The starting design was a 122-residue nanobody seated against a mostly helical face of the phenylalanine–tRNA ligase beta subunit from Euryarchaeota.

Target sequence, possibly a single domain: MDTQNNINILVAEKALELLKKALESTRFEGVWKKKEALQFSDLMKSDIMAIKFSYTEKENISEITSPLKDKIINLQSTLGENWSSTFLSNAKKENKTSTKMGIAKIIFAMNTLYSLDKRIKQDNKYGVDTIVGKILSVSKVSDSLLVCNVDIKRAITVLTNDMSIKNGDIVAVSILPPRELYGQVSEGMFCGIHGVLKIEGEVGNMAKIPIEGYKETVNMIQDFLKH

Starting nanobody: ELQLVESGGGLVQAGGSLTVSCAASGRTFSKLVLAWSRQAPGKERELVAGISRGGSASYADTVKGRFTISRDNAKNTLYLQMNSLKPEDTAMYYCAAYEPREYALDPLKEYWGQGTQVTVSG

Modelled complex:
Amino acid sequence: MDTQNNINILVAEKALELLKKALESTRFEGVWKKKEALQFSDLMKSDIMAIKFSYTEKENISEITSPLKDKIINLQSTLGENWSSTFLSNAKKENKTSTKMGIAKIIFAMNTLYSLDKRIKQDNKYGVDTIVGKILSVSKVSDSLLVCNVDIKRAITVLTNDMSIKNGDIVAVSILPPRELYGQVSEGMFCGIHGVLKIEGEVGNMAKIPIEGYKETVNMIQDFLKH
Amino acid sequence: ELQLVESGGGLVQAGGSLTVSCAASGRTFSKLVLAWSRQAPGKERELVAGISRGGSASYADTVKGRFTISRDNAKNTLYLQMNSLKPEDTAMYYCAAYEPREYALDPLKEYWGQGTQVTVSG
Repeated sequence: MDTQNNINILVAEKALELLKKALESTRFEGVWKKKEALQFSDLMKSDIMAIKFSYTEKENISEITSPLKDKIINLQSTLGENWSSTFLSNAKKENKTSTKMGIAKIIFAMNTLYSLDKRIKQDNKYGVDTIVGKILSVSKVSDSLLVCNVDIKRAITVLTNDMSIKNGDIVAVSILPPRELYGQVSEGMFCGIHGVLKIEGEVGNMAKIPIEGYKETVNMIQDFLKH
Repeated sequence: ELQLVESGGGLVQAGGSLTVSCAASGRTFSKLVLAWSRQAPGKERELVAGISRGGSASYADTVKGRFTISRDNAKNTLYLQMNSLKPEDTAMYYCAAYEPREYALDPLKEYWGQGTQVTVSG
């Protein structure tokens, strides 16, 4: 397998850079093991390089990715139980959005790195997960923008310009590097062709959609890899 | 319930060697991710070494080349062989174990021992 140019491995490499930056620069209130978290993230560089230049076959990928996965477990322990809700509740009012951004970056990066073997085994062509989600609530942020709370077996926030989205809709969500718009943190993007696709499937499972529905996901991932 | 008990600490001269051990009971040891961390007086706890379920080891830069982490799944024991010891290696050494989960955001279960003191003189 051409592991050096595999999209899943390239996105994971970039996600590690994002993880390091988020751990270094986000101002989380309270006491946490920041130094130890950074140490684990630094150690993952050699794991990513070992995977990228392994040229291994798909059936061997779980073994070669295991050290990376285990370091994500170690890193999560440095953050503590319920770390995301704790950091949010401790955040000062003026830092709520920047705290949400830091949390979303860490979550995206940890999921990307931890499940790298699954994406490779699934022959994922996009480097990120696209998951069946259910719209829990919709709020208008502007005349052309909605903020949606989405159930993917955890709650995430996704902004969309498709004003027709309603509570209860079942959609495909690509989990993406987070973006901030209008003080909101968007953790993904709804897949669509001519507007957001309404689909069937069990919430939390990998979505099955036409290849054309990934067009914006591909664009977002290409931008992530460039920068 | 998983219990971790460190042993083998003590006083050793600079340049010497020491092995510390961590005995585990109460869970399937071979399924745990394991690590050694240390804490010197007045300093933050820091990673020393980690070892995957399959035996892949990693080391902090400060100990690389001098320390060796290993696991014996038949004896449910984690080891840290420390060679070429320096006074700055003086610390309480802690064994840590983690249960792997299907997804990164699944609730983490972590376990820590009470530690064993290593003191390097000279």

Numbering runs sequentially along each chain, without an antibody scheme. In the binder's CDR2, Arg53 formed a salt bridge and a backbone hydrogen bond with target Asp70, while framework Leu47 rested against target Phe40. CDR3 covered target Ile73, Gln76 and Ser77 and reached across to Tyr114, Lys118 and Arg154. All structures and outcomes here were computed, and none was checked by experiment.

## Step 1: Neighbours in CDR2

Ser52Thr+Arg53Tyr was predicted to be affinity-reducing. Both original residues had touched target Asp70, and the variant could not be placed reliably. Tyrosine lacks arginine's positive charge, so losing the salt bridge was a plausible cause, although neither substitution was tested alone.

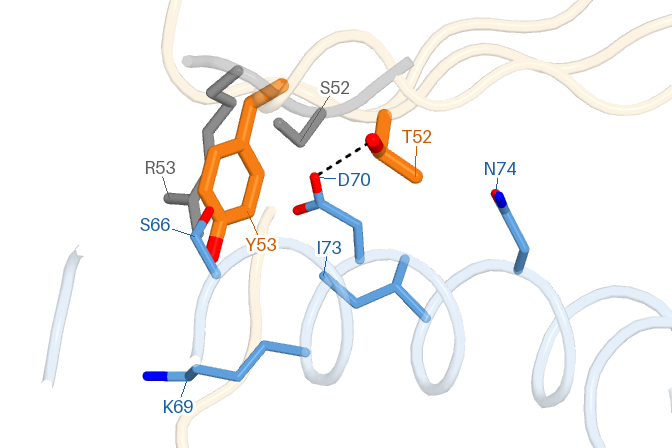
Ser52Thr+Arg53Tyr near target Ser66, Asp70 and Ile73, with old side chains gray, new ones orange and target residues blue. The close-ups each come from a single predicted structure, whose polar contacts are dashed; the description keeps to bonds found in a majority of the models.

## Step 2: Polar residues in CDR3

With Tyr103Asn+Leu105Thr, predicted binding went up sharply. Binder Tyr103 had only grazed target Tyr114 and Lys118, whereas the smaller asparagine hydrogen-bonded to Lys118. Binder Thr105 kept leucine's contact with target Arg154 but gave up Ile107 and Asn111.

Elsewhere, binder Val33, Ser58 and Asp61 gained contacts with target Ile73, Phe40 and Lys35, respectively, while binder Ser56 left target Pro67. A slimmer CDR3 may have let the whole nanobody settle better. Both substitutions were carried forward in the new running best.

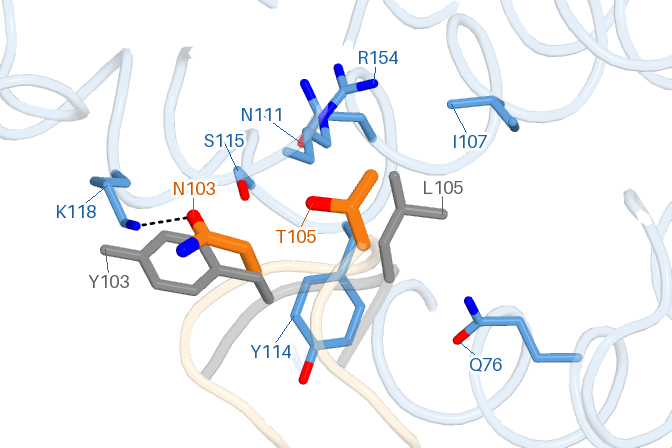
Tyr103Asn+Leu105Thr among target Asn111, Tyr114, Lys118 and Arg154.

## Step 3: Two acids and a methionine

Modelled affinity after Ser58Asp+Thr105Glu+Glu110Met was greatly reduced. In the running best, Ser58 touched target Phe40, Thr105 touched target Arg154, and Glu110 lay near the similarly charged target Glu81. The variant had no dependable binding geometry, so contacts could not explain the loss.

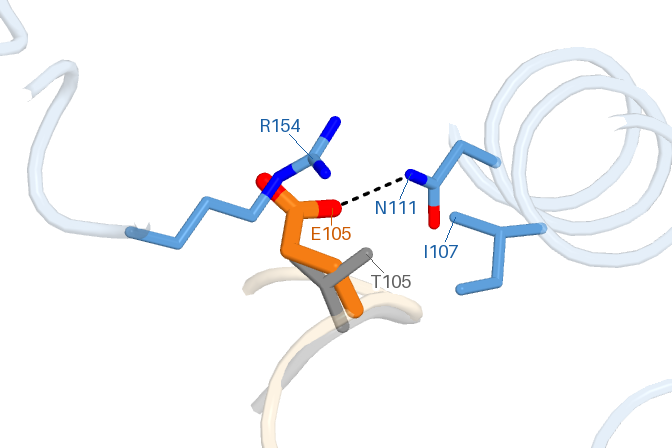
Thr105Glu beside target Ile107, Asn111 and Arg154.

## Step 4: Shape and charge in CDR3

The Pro100Ala+Thr105Phe+Glu110Lys variant's predicted grip was far looser than that of the running best. It removed a rigid proline from against target Ile73, added bulk near target Arg154 and reversed a charge near target Glu81. Its placement was uncertain, and any of these changes could have unsettled the loop.

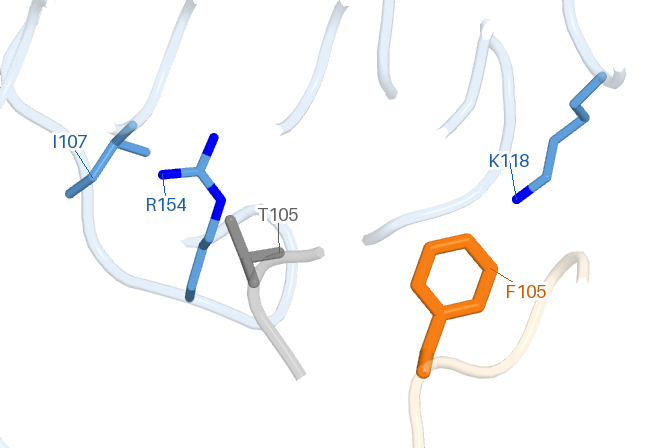
Thr105Phe overlaid on the earlier design's pose, with target Ile107, Lys118 and Arg154.

## Step 5: Positions 105 and 110

The computed verdict on Thr105Glu+Glu110Met was strongly detrimental. A glutamate replacing binder Thr105 could in principle pair with target Arg154, but no trustworthy complex emerged to show it. This pair was thus enough for a large loss without the Ser58Asp of step 3.

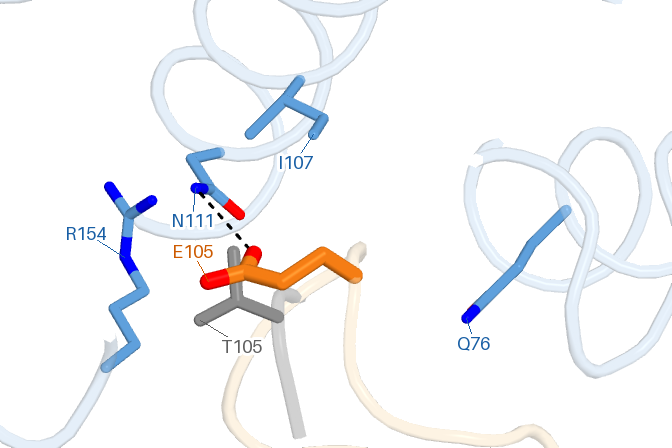
Thr105Glu with target Gln76, Asn111 and Arg154.

## Step 6: Positions 103 and 110

With Asn103Arg+Glu110Met, the binder was predicted to grip the target much worse. Binder Asn103's hydrogen bond to target Lys118 gave way to an arginine that merely brushed target Tyr114 and Lys153, while Met110 leaned on target Ser77. The nanobody shifted, gaining contacts with target Asn74 and Met110 but losing those acquired in step 2 with Ile73, Phe40 and Lys35. Binder Arg45 also approached the likewise positive target Lys33.

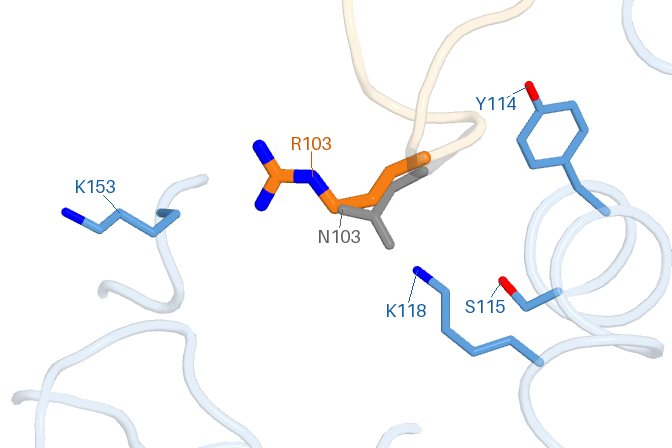
Asn103Arg near target Tyr114, Lys118 and Lys153.

## Step 7: Position 110 alone

Glu110Met was classed as affinity-reducing in the prediction. Methionine removed the negative charge beside target Glu81 and packed against both that residue and target Ser77, which looked helpful locally. However, binder Asn103 lost its hydrogen bond to target Lys118, suggesting that relieving an apparent repulsion can carry a cost elsewhere in the loop.

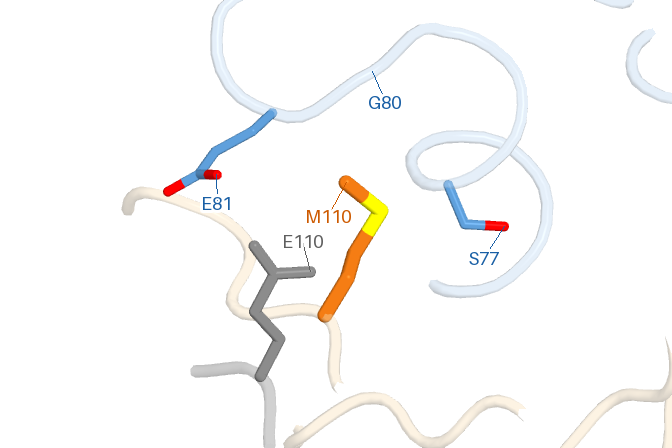
Glu110Met beside target Ser77, Gly80 and Glu81.

## Step 8: CDR1 with CDR3

For Leu34Val+Asn103Arg+Glu110Met, expected binding fell steeply, and no reliable arrangement was found. Binder Leu34 had made no consistent target contact, so any effect of shortening it was probably indirect. It did not rescue the pair from step 6.

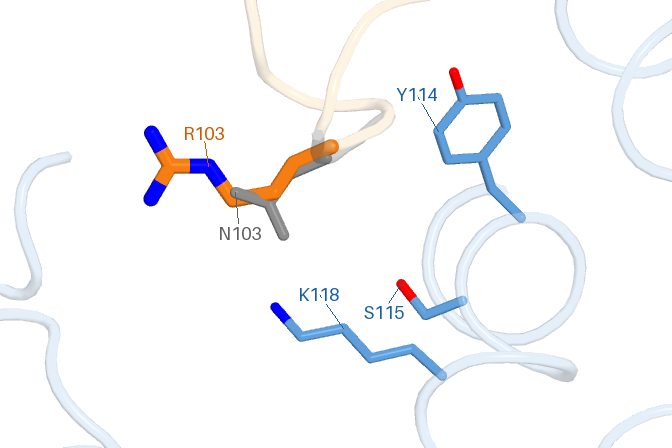
Asn103Arg with target Tyr114, Ser115 and Lys118.

## Step 9: Along CDR2

Predicted affinity after Arg53Lys+Ser56Tyr+Ser58Lys was much lower. In the running best, Arg53 engaged target Asp70 and Ser66, Ser56 hydrogen-bonded to target Lys71, and Ser58 touched target Phe40. The variant's contacts could not be established. Lysine may have been a poor stand-in for arginine's branched hydrogen-bonding group, and a positive charge at position 58 may have repelled target Lys71.

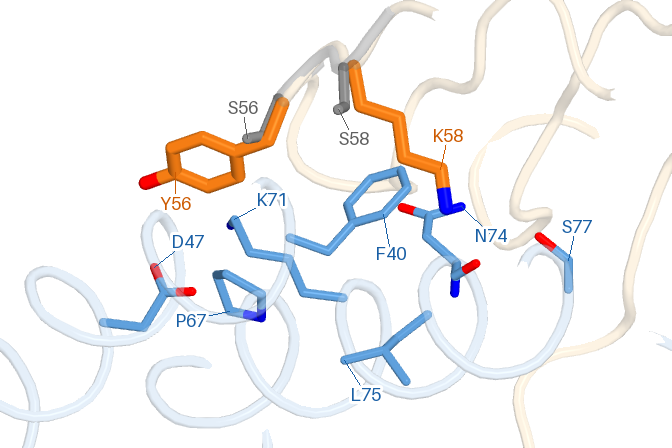
Ser56Tyr+Ser58Lys overlaid on the earlier design's pose, with target Phe40, Pro67 and Lys71.

## Step 10: Consecutive CDR3 residues

The Asn103Phe+Ala104Leu+Thr105Asp variant's modelled hold was far looser, with no well-defined placement. Phenylalanine could not reproduce asparagine's hydrogen bond to target Lys118. Binder Ala104 had nestled against target Tyr114 and made a backbone hydrogen bond with target Gln76, so leucine may have been too bulky there.

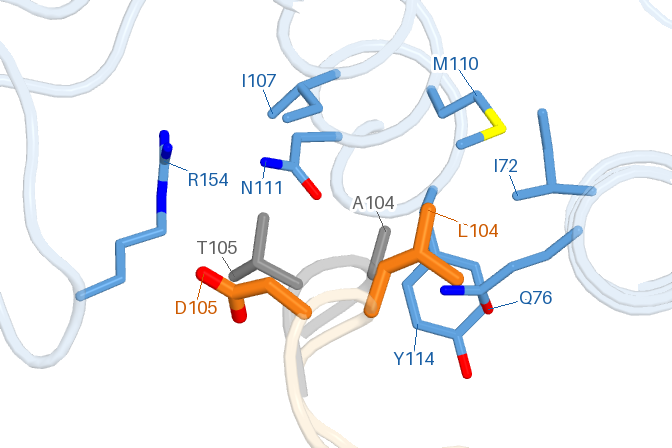
Ala104Leu+Thr105Asp among target Gln76, Met110, Tyr114 and Arg154.

## Step 11: Position 103 alone

The computation judged Asn103Arg detrimental. Arginine gave up the hydrogen bond to target Lys118 and only skimmed target Tyr114, Ile152 and Lys153. Binder Ala104 gained packing against target Met110, and Thr105 a backbone hydrogen bond with target Asn111, but these apparently did not compensate.

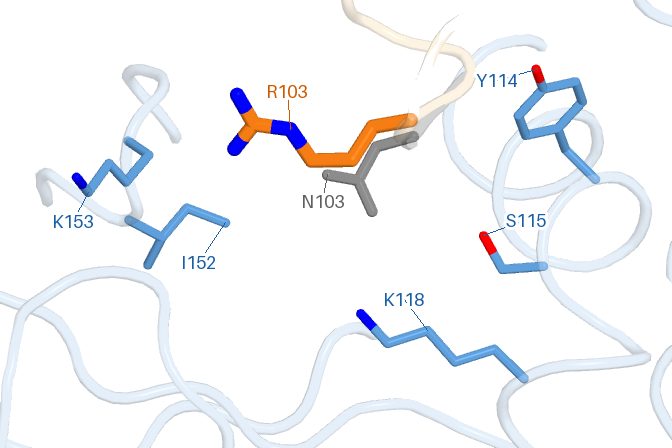
Asn103Arg near target Tyr114, Lys118, Ile152 and Lys153.

## Step 12: Aspartate, glycine and proline

With Ser58Asp+Asn103Gly+Asp106Pro, the binder was expected to grip far worse, and its position was unresolved. Glycine removed the side chain that bonded to target Lys118. Binder Asp106 had lacked a steady contact, but flexible glycine and restrictive proline so close together could have reshaped CDR3. The step 2 design remained the running best.

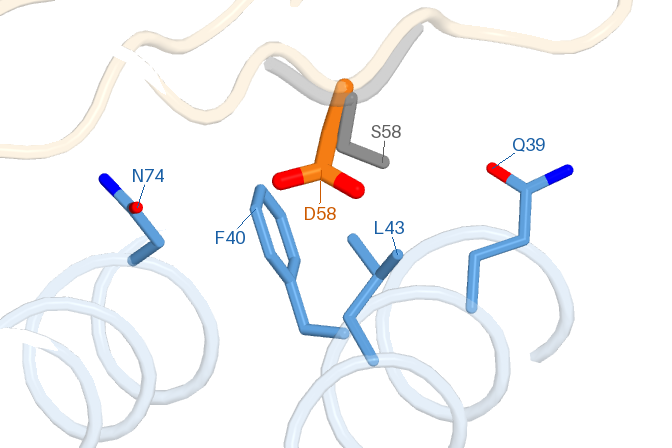
Ser58Asp overlaid on the earlier design's pose, with target Gln39, Phe40 and Leu43.

## Step 13: Two acids and an alanine

Ser58Asp+Tyr98Ala+Thr105Glu was predicted to be affinity-enhancing and became the running best. Binder position 58 exchanged its contact with target Phe40 for packing against Leu43 and a salt bridge with Lys71. Binder Glu105 still touched target Arg154 and now formed a salt bridge with it. Binder Ala98 scarcely reached target Ile73, where tyrosine had covered both Ile73 and Ser77.

The nanobody shifted, bringing its Glu44 and Arg45 against target Lys35 and Glu36, though Arg45 also neared the positive target Lys33. Binder Asp61 lost its salt bridge to target Lys35, and Arg101 its hydrogen bond to target Gln76. Both acids had also appeared in step 3, so their value seemed to depend on context: trimming Tyr98, keeping Glu110, or both may have let the new bridges form.

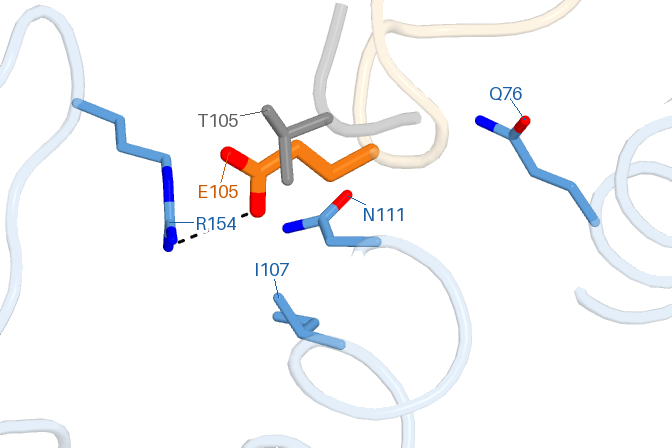
Thr105Glu beside target Gln76, Ile107, Asn111 and Arg154.

## Step 14: Position 103 revisited

With Asn103Arg, predicted binding now went up, and this variant became the running best. Binder Asn103 had already lost its bond to target Lys118 and only grazed target Gln76 and Tyr114, so unlike in step 11 there was probably little to sacrifice. Arginine itself just brushed Tyr114, but binder Glu105 gained a hydrogen bond to target Asn111, suggesting an indirect benefit.

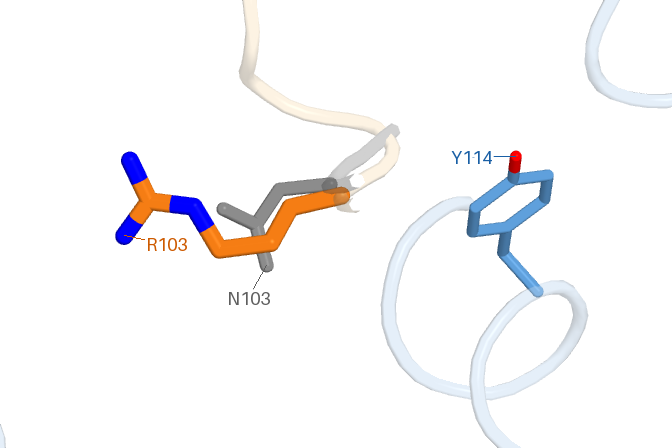
Asn103Arg next to target Tyr114.

## Step 15: Positions 58 and 98

Computed affinity after Asp58Glu+Ala98Val was greatly reduced, and no credible docking remained. Glutamate kept the charge, but its extra length may have spoiled aspartate's fit against target Leu43 and Lys71. Alternatively, branched valine may have disturbed the base of CDR3 near target Ile73 and Ser77.

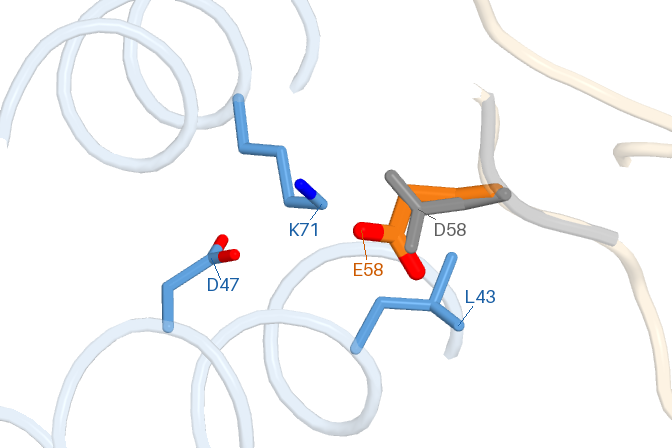
Asp58Glu overlaid on the earlier design's pose, with target Leu43, Asp47 and Lys71.

## Step 16: Positions 53 and 110

The Arg53Tyr+Glu110Ser variant's predicted grip was far looser. Tyrosine hardly met target Asp70, which arginine had held by charge, packing and a backbone hydrogen bond. Serine kept glutamate's contact with target Ser77 but lost the salt bridge it had by then formed with target Lys33. Removing both charge pairs probably explained the drop.

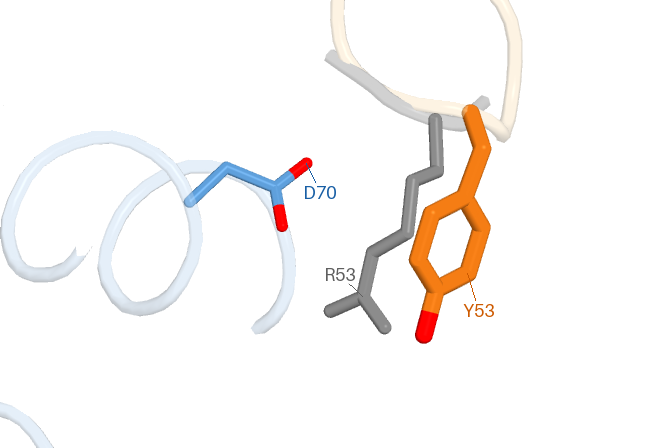
Arg53Tyr beside target Asp70.

## The resulting design

The best design overall came from step 14. It carried Ser58Asp+Tyr98Ala+Tyr103Arg+Leu105Glu relative to the start and was predicted to bind far better, with a confidently modelled interface.

Final nanobody: ELQLVESGGGLVQAGGSLTVSCAASGRTFSKLVLAWSRQAPGKERELVAGISRGGSADYADTVKGRFTISRDNAKNTLYLQMNSLKPEDTAMYYCAAAEPRERAEDPLKEYWGQGTQVTVSG

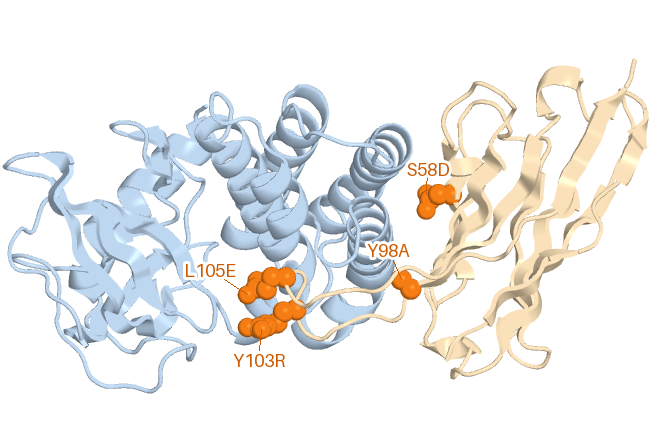
The whole final complex, with the target pale blue, the binder pale orange and side chains that differ from the start as orange spheres.

The predictions favored complementary charges around a closely packed centre. On the binder, that meant arginine at 53 for target Asp70, aspartate at 58 for target Lys71, and glutamates at 46, 105 and 110 for target Lys35, Arg154 and Lys33, respectively. Nonpolar binder residues supplied the packing: Val33, Pro100 and Leu108 against target Ile73, Leu47 against target Phe40, and small Ala104 against target Met110 and Tyr114. CDR3 also made backbone hydrogen bonds with target Gln76 and Tyr114. Alanine suited binder position 98 alongside the new acids, while arginine was favored at 103 only once asparagine's hydrogen bond was gone.

The predictions disfavored variants that replaced binder Arg53 or Glu110. They also disfavored lysine or glutamate at 58, bulky nonpolar replacements at 104 or 105, and proline or glycine changes in CDR3, although those were tested only in combination.